Antibody variants against a Caudoviricetes coil-containing protein

The target is a coil-containing protein from unclassified Caudoviricetes.

Target sequence: MQTTTWQQFYKSFLQVLETTPSYRLGQHFMNMFIYDTSEFTCDEVCKGLWNKTGDQAFTQCFEVINKYQWDVENLPLVNRSK

Starting antibody Fv, numbered sequentially along each chain: VH: QVQLQESGPGLVKPSETLSLTCTVSGFSVTSRSLHWVRQAPGKGLEWLGVIYPNGGTDYNTPFTSRLTISVDTSKNQFSLKLSSVTAADTAVYYCARKNNFPFDHWGQGTLVTVSS VL: EIVLTQSPDFQSVTPKEKVTITCRASQSVVKILHWYQQKPDQSPKLLIKHASTLESGIPSRFSGSGSGTDFTLTINSLEAEDAATYYCQQSLMYPFTFGQGTKLEIK

Every structure and binding effect here is predicted by computer rather than measured at the bench.

Round 1. We begin with H:phenylalanine 101 to tyrosine, in CDR-H3 (H: and L: mark the antibody's heavy and light chains; target residues have no prefix). Predicted binding is far weaker. The phenylalanine rests against the target's Trp6 and Phe62, whereas the tyrosine variant cannot be placed reliably. An added hydroxyl may be unwelcome in this oily patch, but there are no dependable new contacts to confirm that. The starting design remains our baseline, the best so far.

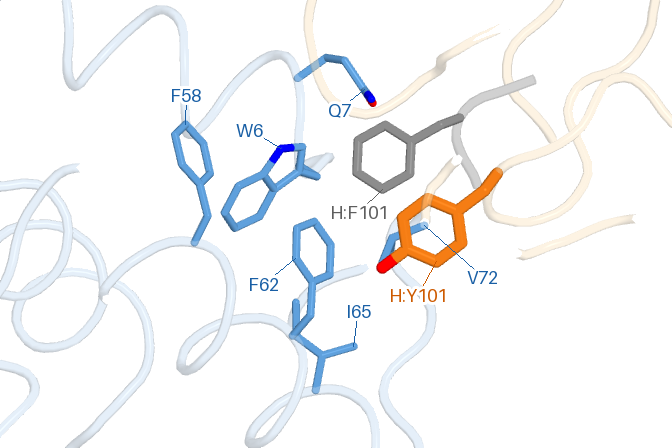
H:Phe101 (gray) to tyrosine (orange), with target residues in blue, including Trp6, Phe58 and Phe62. These views use one predicted model apiece and draw its polar contacts as dashes; the text counts only contacts that most of the models share.

Round 2. Swapping H:tyrosine 52 to aspartate, in CDR-H2, is predicted to strengthen binding greatly. The tyrosine lies against Thr5 and Gln8; aspartate keeps the Thr5 contact and hydrogen-bonds to Gln8. A short polar group seems to suit these polar neighbours better than a bulky ring, even though H:Asn54 loses its bond to Gln8 and H:Asn100 its contact with Val72. This variant becomes the baseline.

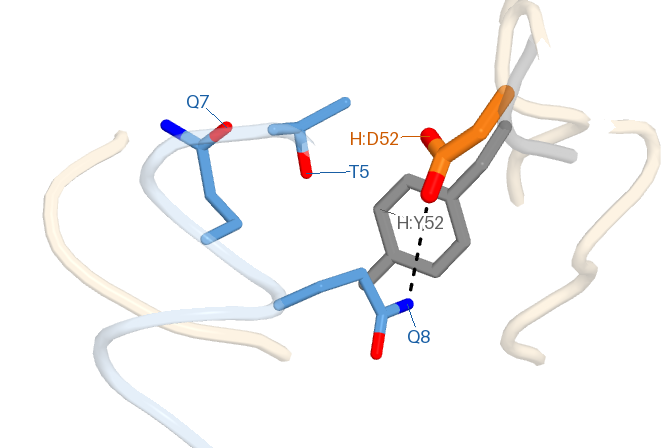
H:Tyr52 to aspartate, with the target's Thr5, Gln7 and Gln8.

Round 3. With H:serine 33 to aspartate, in CDR-H1, the antibody is predicted to bind much more weakly. Serine holds Glu73 through backbone and side-chain hydrogen bonds. Aspartate loses these and puts a negative charge beside the glutamate, probably repelling it. A new backbone bond between H:Asn100 and Glu73 does not compensate, so serine stays.

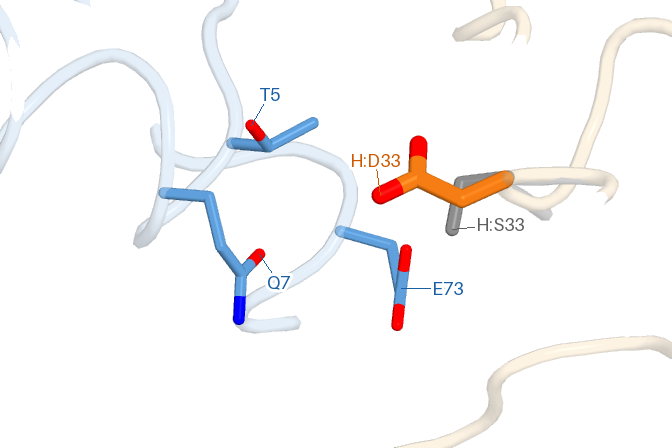
H:Ser33 to aspartate, with the target's Thr5, Gln7 and Glu73.

Round 4. In CDR-L3, L:tyrosine 94 to valine is expected to hurt binding. The ring presses against Gln7, which valine hardly reaches, and the backbone hydrogen bond between L:Ser91 and Gln7 disappears too. H:Asp52 gains bonds to Thr5 and Gln7, apparently without covering the loss. We keep the tyrosine.

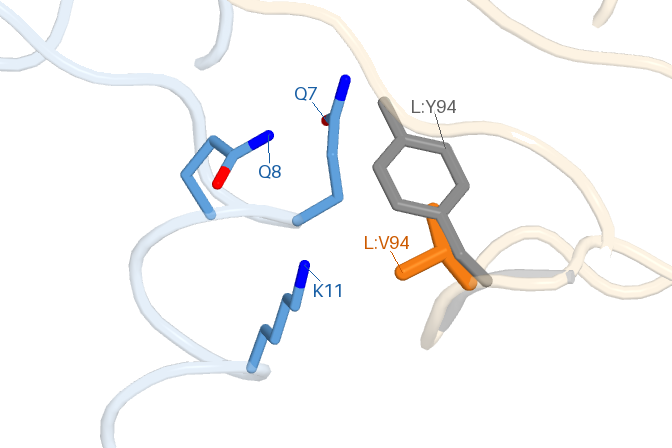
L:Tyr94 to valine, with the target's Gln7, Gln8 and Lys11.

Round 5. At the same position, L:tyrosine 94 to serine is predicted to weaken binding. Serine makes no lasting contact with the target, and L:Ser91 again lets go of Gln7. Although H:Asp52 and H:Asn54 gain hydrogen bonds, the ring's support of Gln7 seems to matter more. The baseline stands.

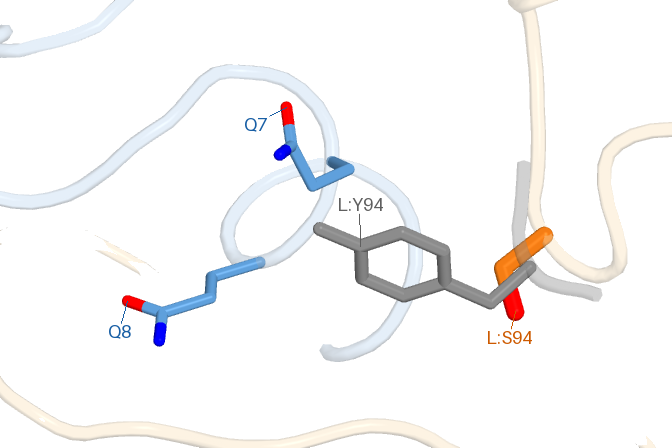
L:Tyr94 to serine, with the target's Gln7 and Gln8.

Round 6. Next is H:serine 33 to asparagine, and predicted binding is far weaker. No trustworthy bound arrangement emerges, so we cannot say what becomes of the hydrogen bonds to Glu73. Asparagine is neutral, which suggests that size matters here as well as charge. The swap is dropped.

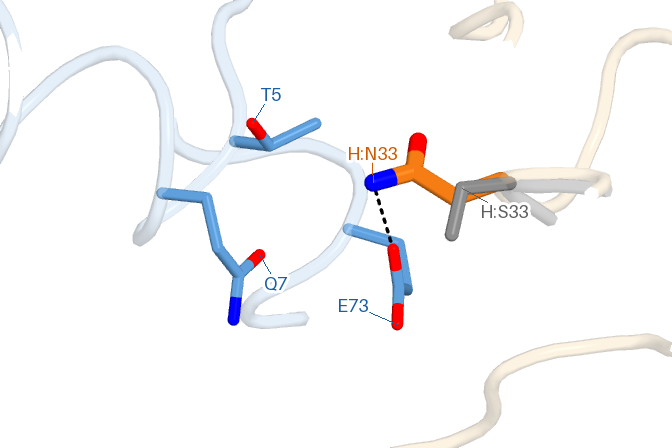
H:Ser33 to asparagine, with the target's Thr5, Gln7 and Glu73.

Round 7. Changing H:lysine 98 to arginine, in CDR-H3, is expected to hurt binding badly. Like lysine, arginine hydrogen-bonds to Gln7 and forms a salt bridge with Glu73, and it also leans against that glutamate. The contacts therefore don't explain the result, though the broader charged tip may fit awkwardly. Lysine stays in the baseline.

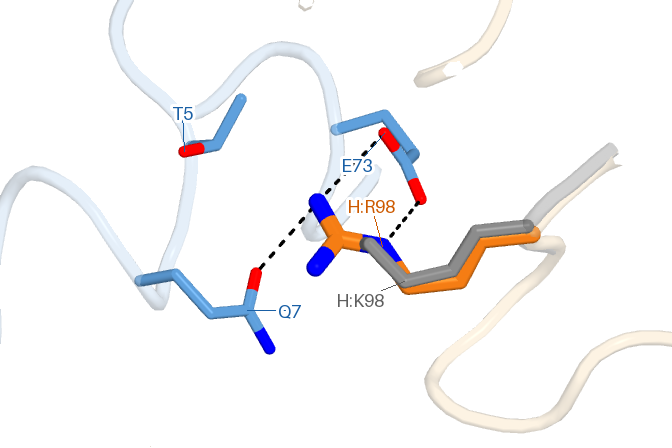
H:Lys98 to arginine, with the target's Thr5, Gln7 and Glu73.

Round 8. The variant with L:phenylalanine 96 to tyrosine, in CDR-L3, is predicted to bind more weakly. The ring still touches Gln7 and now hydrogen-bonds to it, but H:Lys98 loses its own bond to that residue. The new hydroxyl may simply compete for a partner that is already taken. We keep phenylalanine.

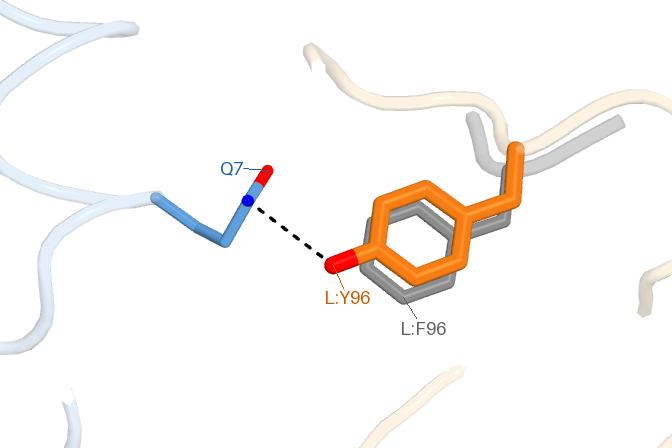
L:Phe96 to tyrosine, with the target's Gln7.

Round 9. In CDR-H1, H:arginine 32 to histidine is predicted to weaken binding sharply. Arginine forms a salt bridge with Asp71 and lies along Glu73, while histidine only grazes Glu73. Shorter and mostly uncharged, it is probably a poor match for this acidic loop. Arginine is retained.

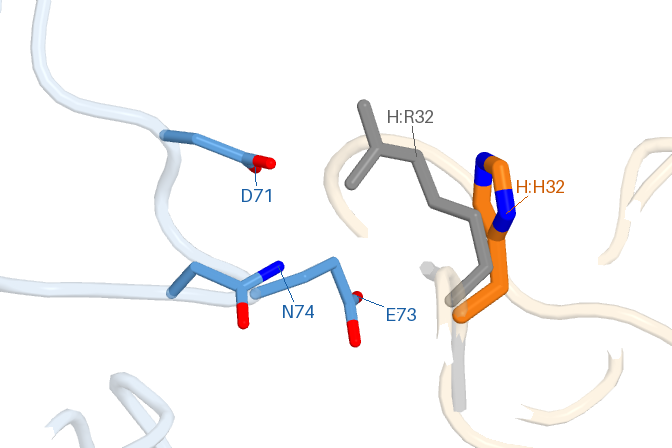
H:Arg32 to histidine, with the target's Asp71, Glu73 and Asn74.

Round 10. With H:lysine 98 to tyrosine, the antibody is predicted to bind more tightly. Tyrosine gives up the salt bridge to Glu73, but still hydrogen-bonds to Gln7 and settles against both residues. That broad ring contact seems to outweigh the lost charge pair, and also the lost packing of H:Arg32 against Glu73 and H:Phe101 against Val72. H:Tyr98 joins H:Asp52 in the baseline.

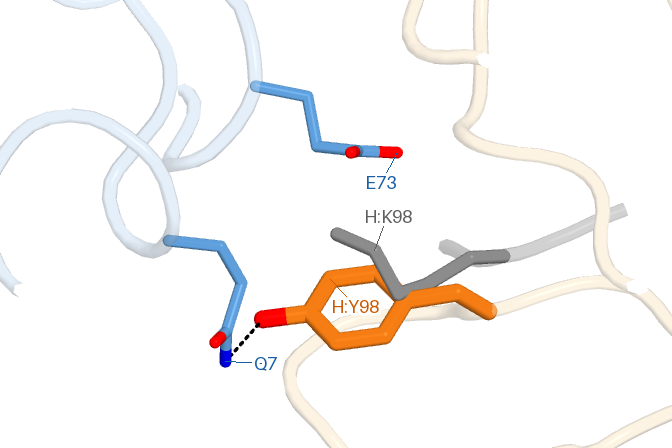
H:Lys98 to tyrosine, with the target's Gln7 and Glu73.

Round 11. Now take L:tyrosine 94 to alanine, for which predicted binding is weaker. A methyl group scarcely reaches Gln7, and H:Tyr98 also stops pressing against that residue, while several hydrogen bonds shift elsewhere. As with valine and serine, a smaller side chain appears to leave Gln7 poorly enclosed. Tyrosine stays.

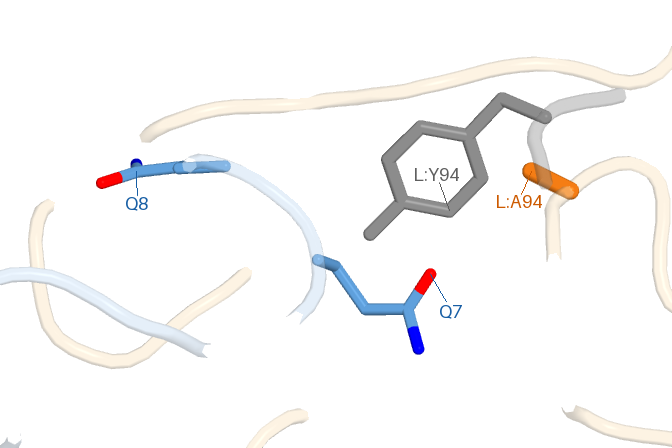
L:Tyr94 to alanine, with the target's Gln7 and Gln8.

Round 12. Swapping H:serine 31 to threonine, in CDR-H1, leaves predicted binding about the same. Either residue only brushes Glu73, so the extra methyl probably has little to act on. A hydrogen bond appears between L:Ser28 and Asp55 without evident benefit, and the swap is not carried forward.

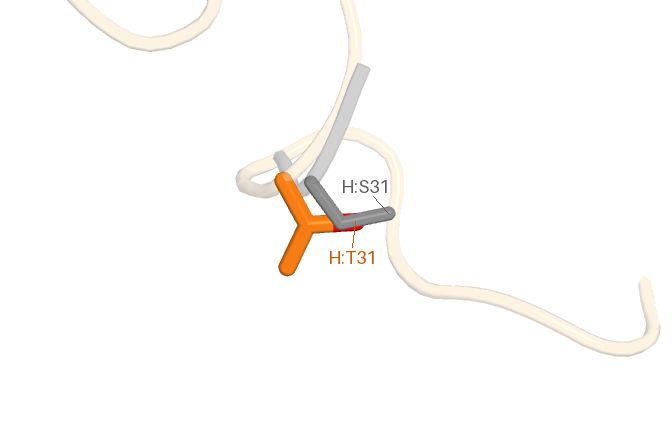
H:Ser31 to threonine, with no target residue near enough to draw.

Round 13. For H:serine 31 to arginine, predicted binding is essentially unchanged. A positive charge might pair with Glu73, but arginine, like serine, only skims it and forms no salt bridge. This position seems to lie at the fringe of the interface. The baseline keeps serine.

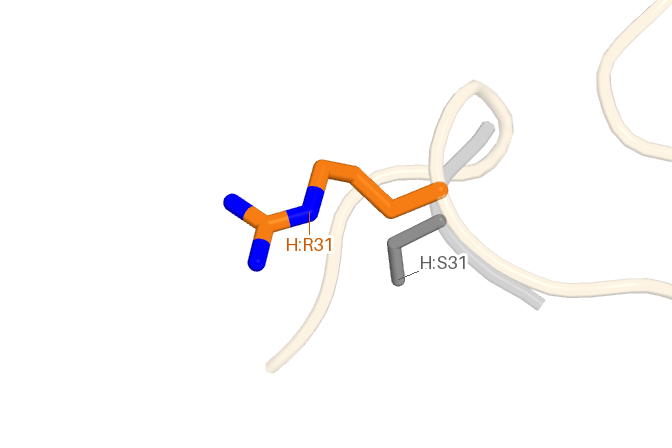
H:Ser31 to arginine, with no target residue near enough to draw.

Round 14. Back in CDR-H3, H:tyrosine 98 to isoleucine is expected to hurt binding. Isoleucine loses the hydrogen bond and packing with Gln7 and hardly meets Glu73. Meanwhile, H:Asp52 loses its contact with Thr5, and H:Pro53 with Glu73. A shorter, branched side chain apparently cannot fill the ring's space, so tyrosine remains.

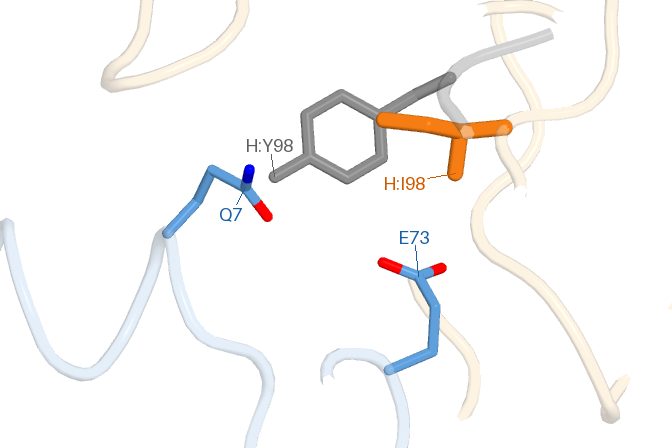
H:Tyr98 to isoleucine, with the target's Gln7 and Glu73.

Round 15. Changing H:tyrosine 98 to phenylalanine makes little difference to predicted binding. The ring stays against Glu73, although the hydrogen bond and packing with Gln7 are gone. Set beside the isoleucine result, this suggests that the aromatic ring matters more than its hydroxyl. The baseline keeps tyrosine.

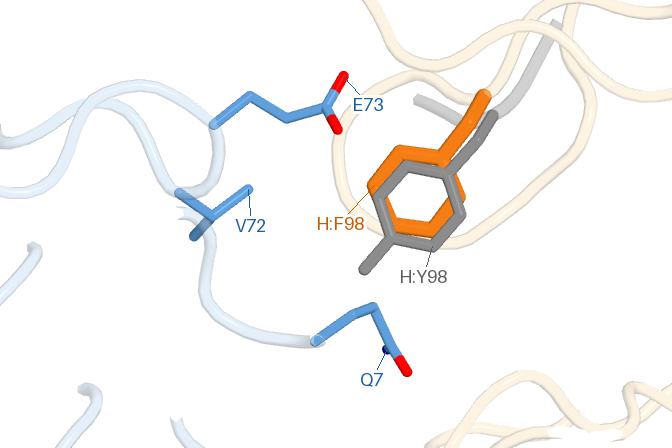
H:Tyr98 to phenylalanine, with the target's Gln7, Val72 and Glu73.

Round 16. In CDR-L3, L:leucine 92 to tryptophan is expected to leave binding much as it is. Both side chains nestle against Tyr10 and Phe58, and the larger one finds no new partner. Leucine probably covers this aromatic surface well enough already, and we keep it.

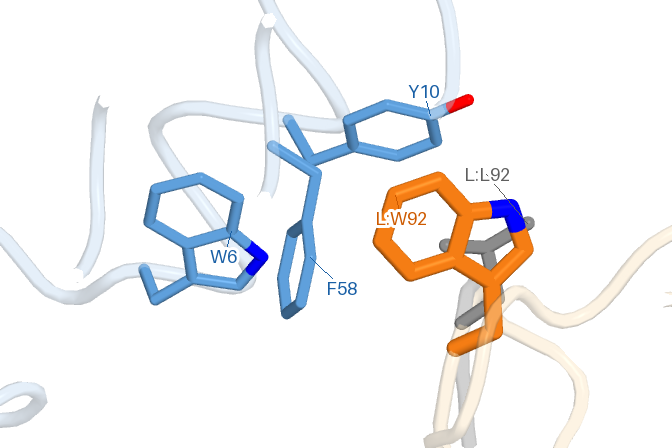
L:Leu92 to tryptophan, with the target's Trp6, Tyr10 and Phe58.

Round 17. The swap of H:serine 33 to threonine is predicted to weaken binding greatly. Threonine preserves the hydrogen bonds to Glu73, and H:Arg32 even gains packing and a salt bridge there, while H:Pro53 loses its contact with that glutamate. These changes don't readily explain so large a drop. Since aspartate and asparagine also fare badly, the site may lack room for anything bigger than serine. The baseline is unchanged.

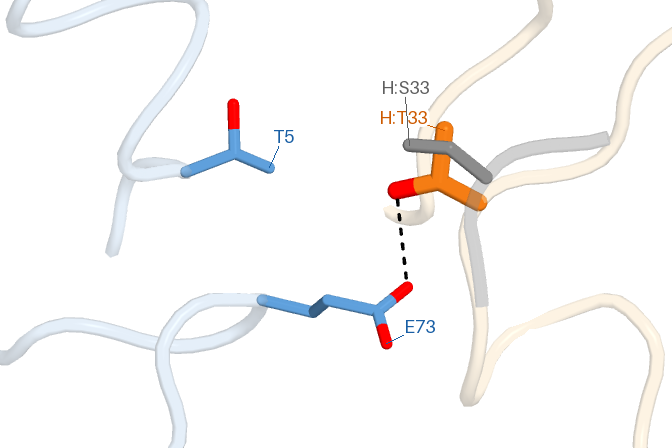
H:Ser33 to threonine, with the target's Thr5 and Glu73.

The best design overall carries H:tyrosine 52 to aspartate and H:lysine 98 to tyrosine. It is predicted to bind far more tightly than the start, and its interface is modelled with confidence.

Final sequence: VH: QVQLQESGPGLVKPSETLSLTCTVSGFSVTSRSLHWVRQAPGKGLEWLGVIDPNGGTDYNTPFTSRLTISVDTSKNQFSLKLSSVTAADTAVYYCARYNNFPFDHWGQGTLVTVSS VL: EIVLTQSPDFQSVTPKEKVTITCRASQSVVKILHWYQQKPDQSPKLLIKHASTLESGIPSRFSGSGSGTDFTLTINSLEAEDAATYYCQQSLMYPFTFGQGTKLEIK

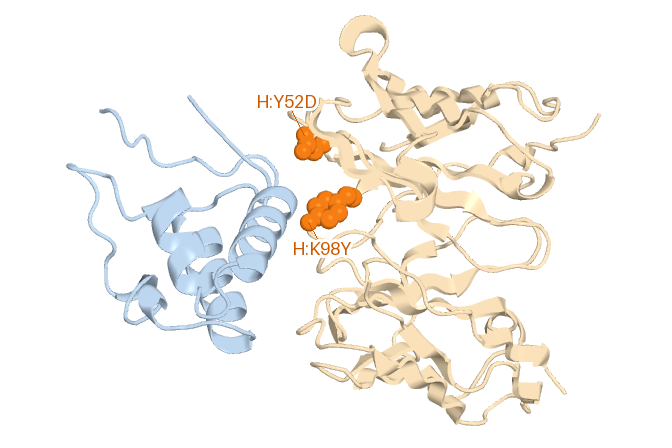
The whole final complex, with the target pale blue, the antibody pale orange, and H:Asp52 and H:Tyr98 as orange spheres.

So what does this target want from a binder? At its acidic loop, the predictions favor a long, positive H:Arg32 for Asp71 and a small, hydrogen-bonding H:Ser33 for Glu73. Between Glu73 and the helical Gln7, they favor an aromatic ring at H:98, either tyrosine or phenylalanine, with L:Tyr94 and L:Phe96 enclosing Gln7. Beside Thr5 and Gln8, they prefer compact H:Asp52 to tyrosine, although its bond to Gln8 is absent from the final model. The target's aromatic surface of Trp6, Tyr10, Phe58 and Phe62 is met by hydrophobic partners: H:Phe101, and leucine or tryptophan at L:92.

The predictions argue against enlarging H:Ser33, trading H:Arg32 for histidine, shrinking L:Tyr94, putting arginine or isoleucine at H:98, or adding a hydroxyl to H:Phe101 or L:Phe96. At the rim, H:31 tolerates the swaps tried but offers no predicted gain.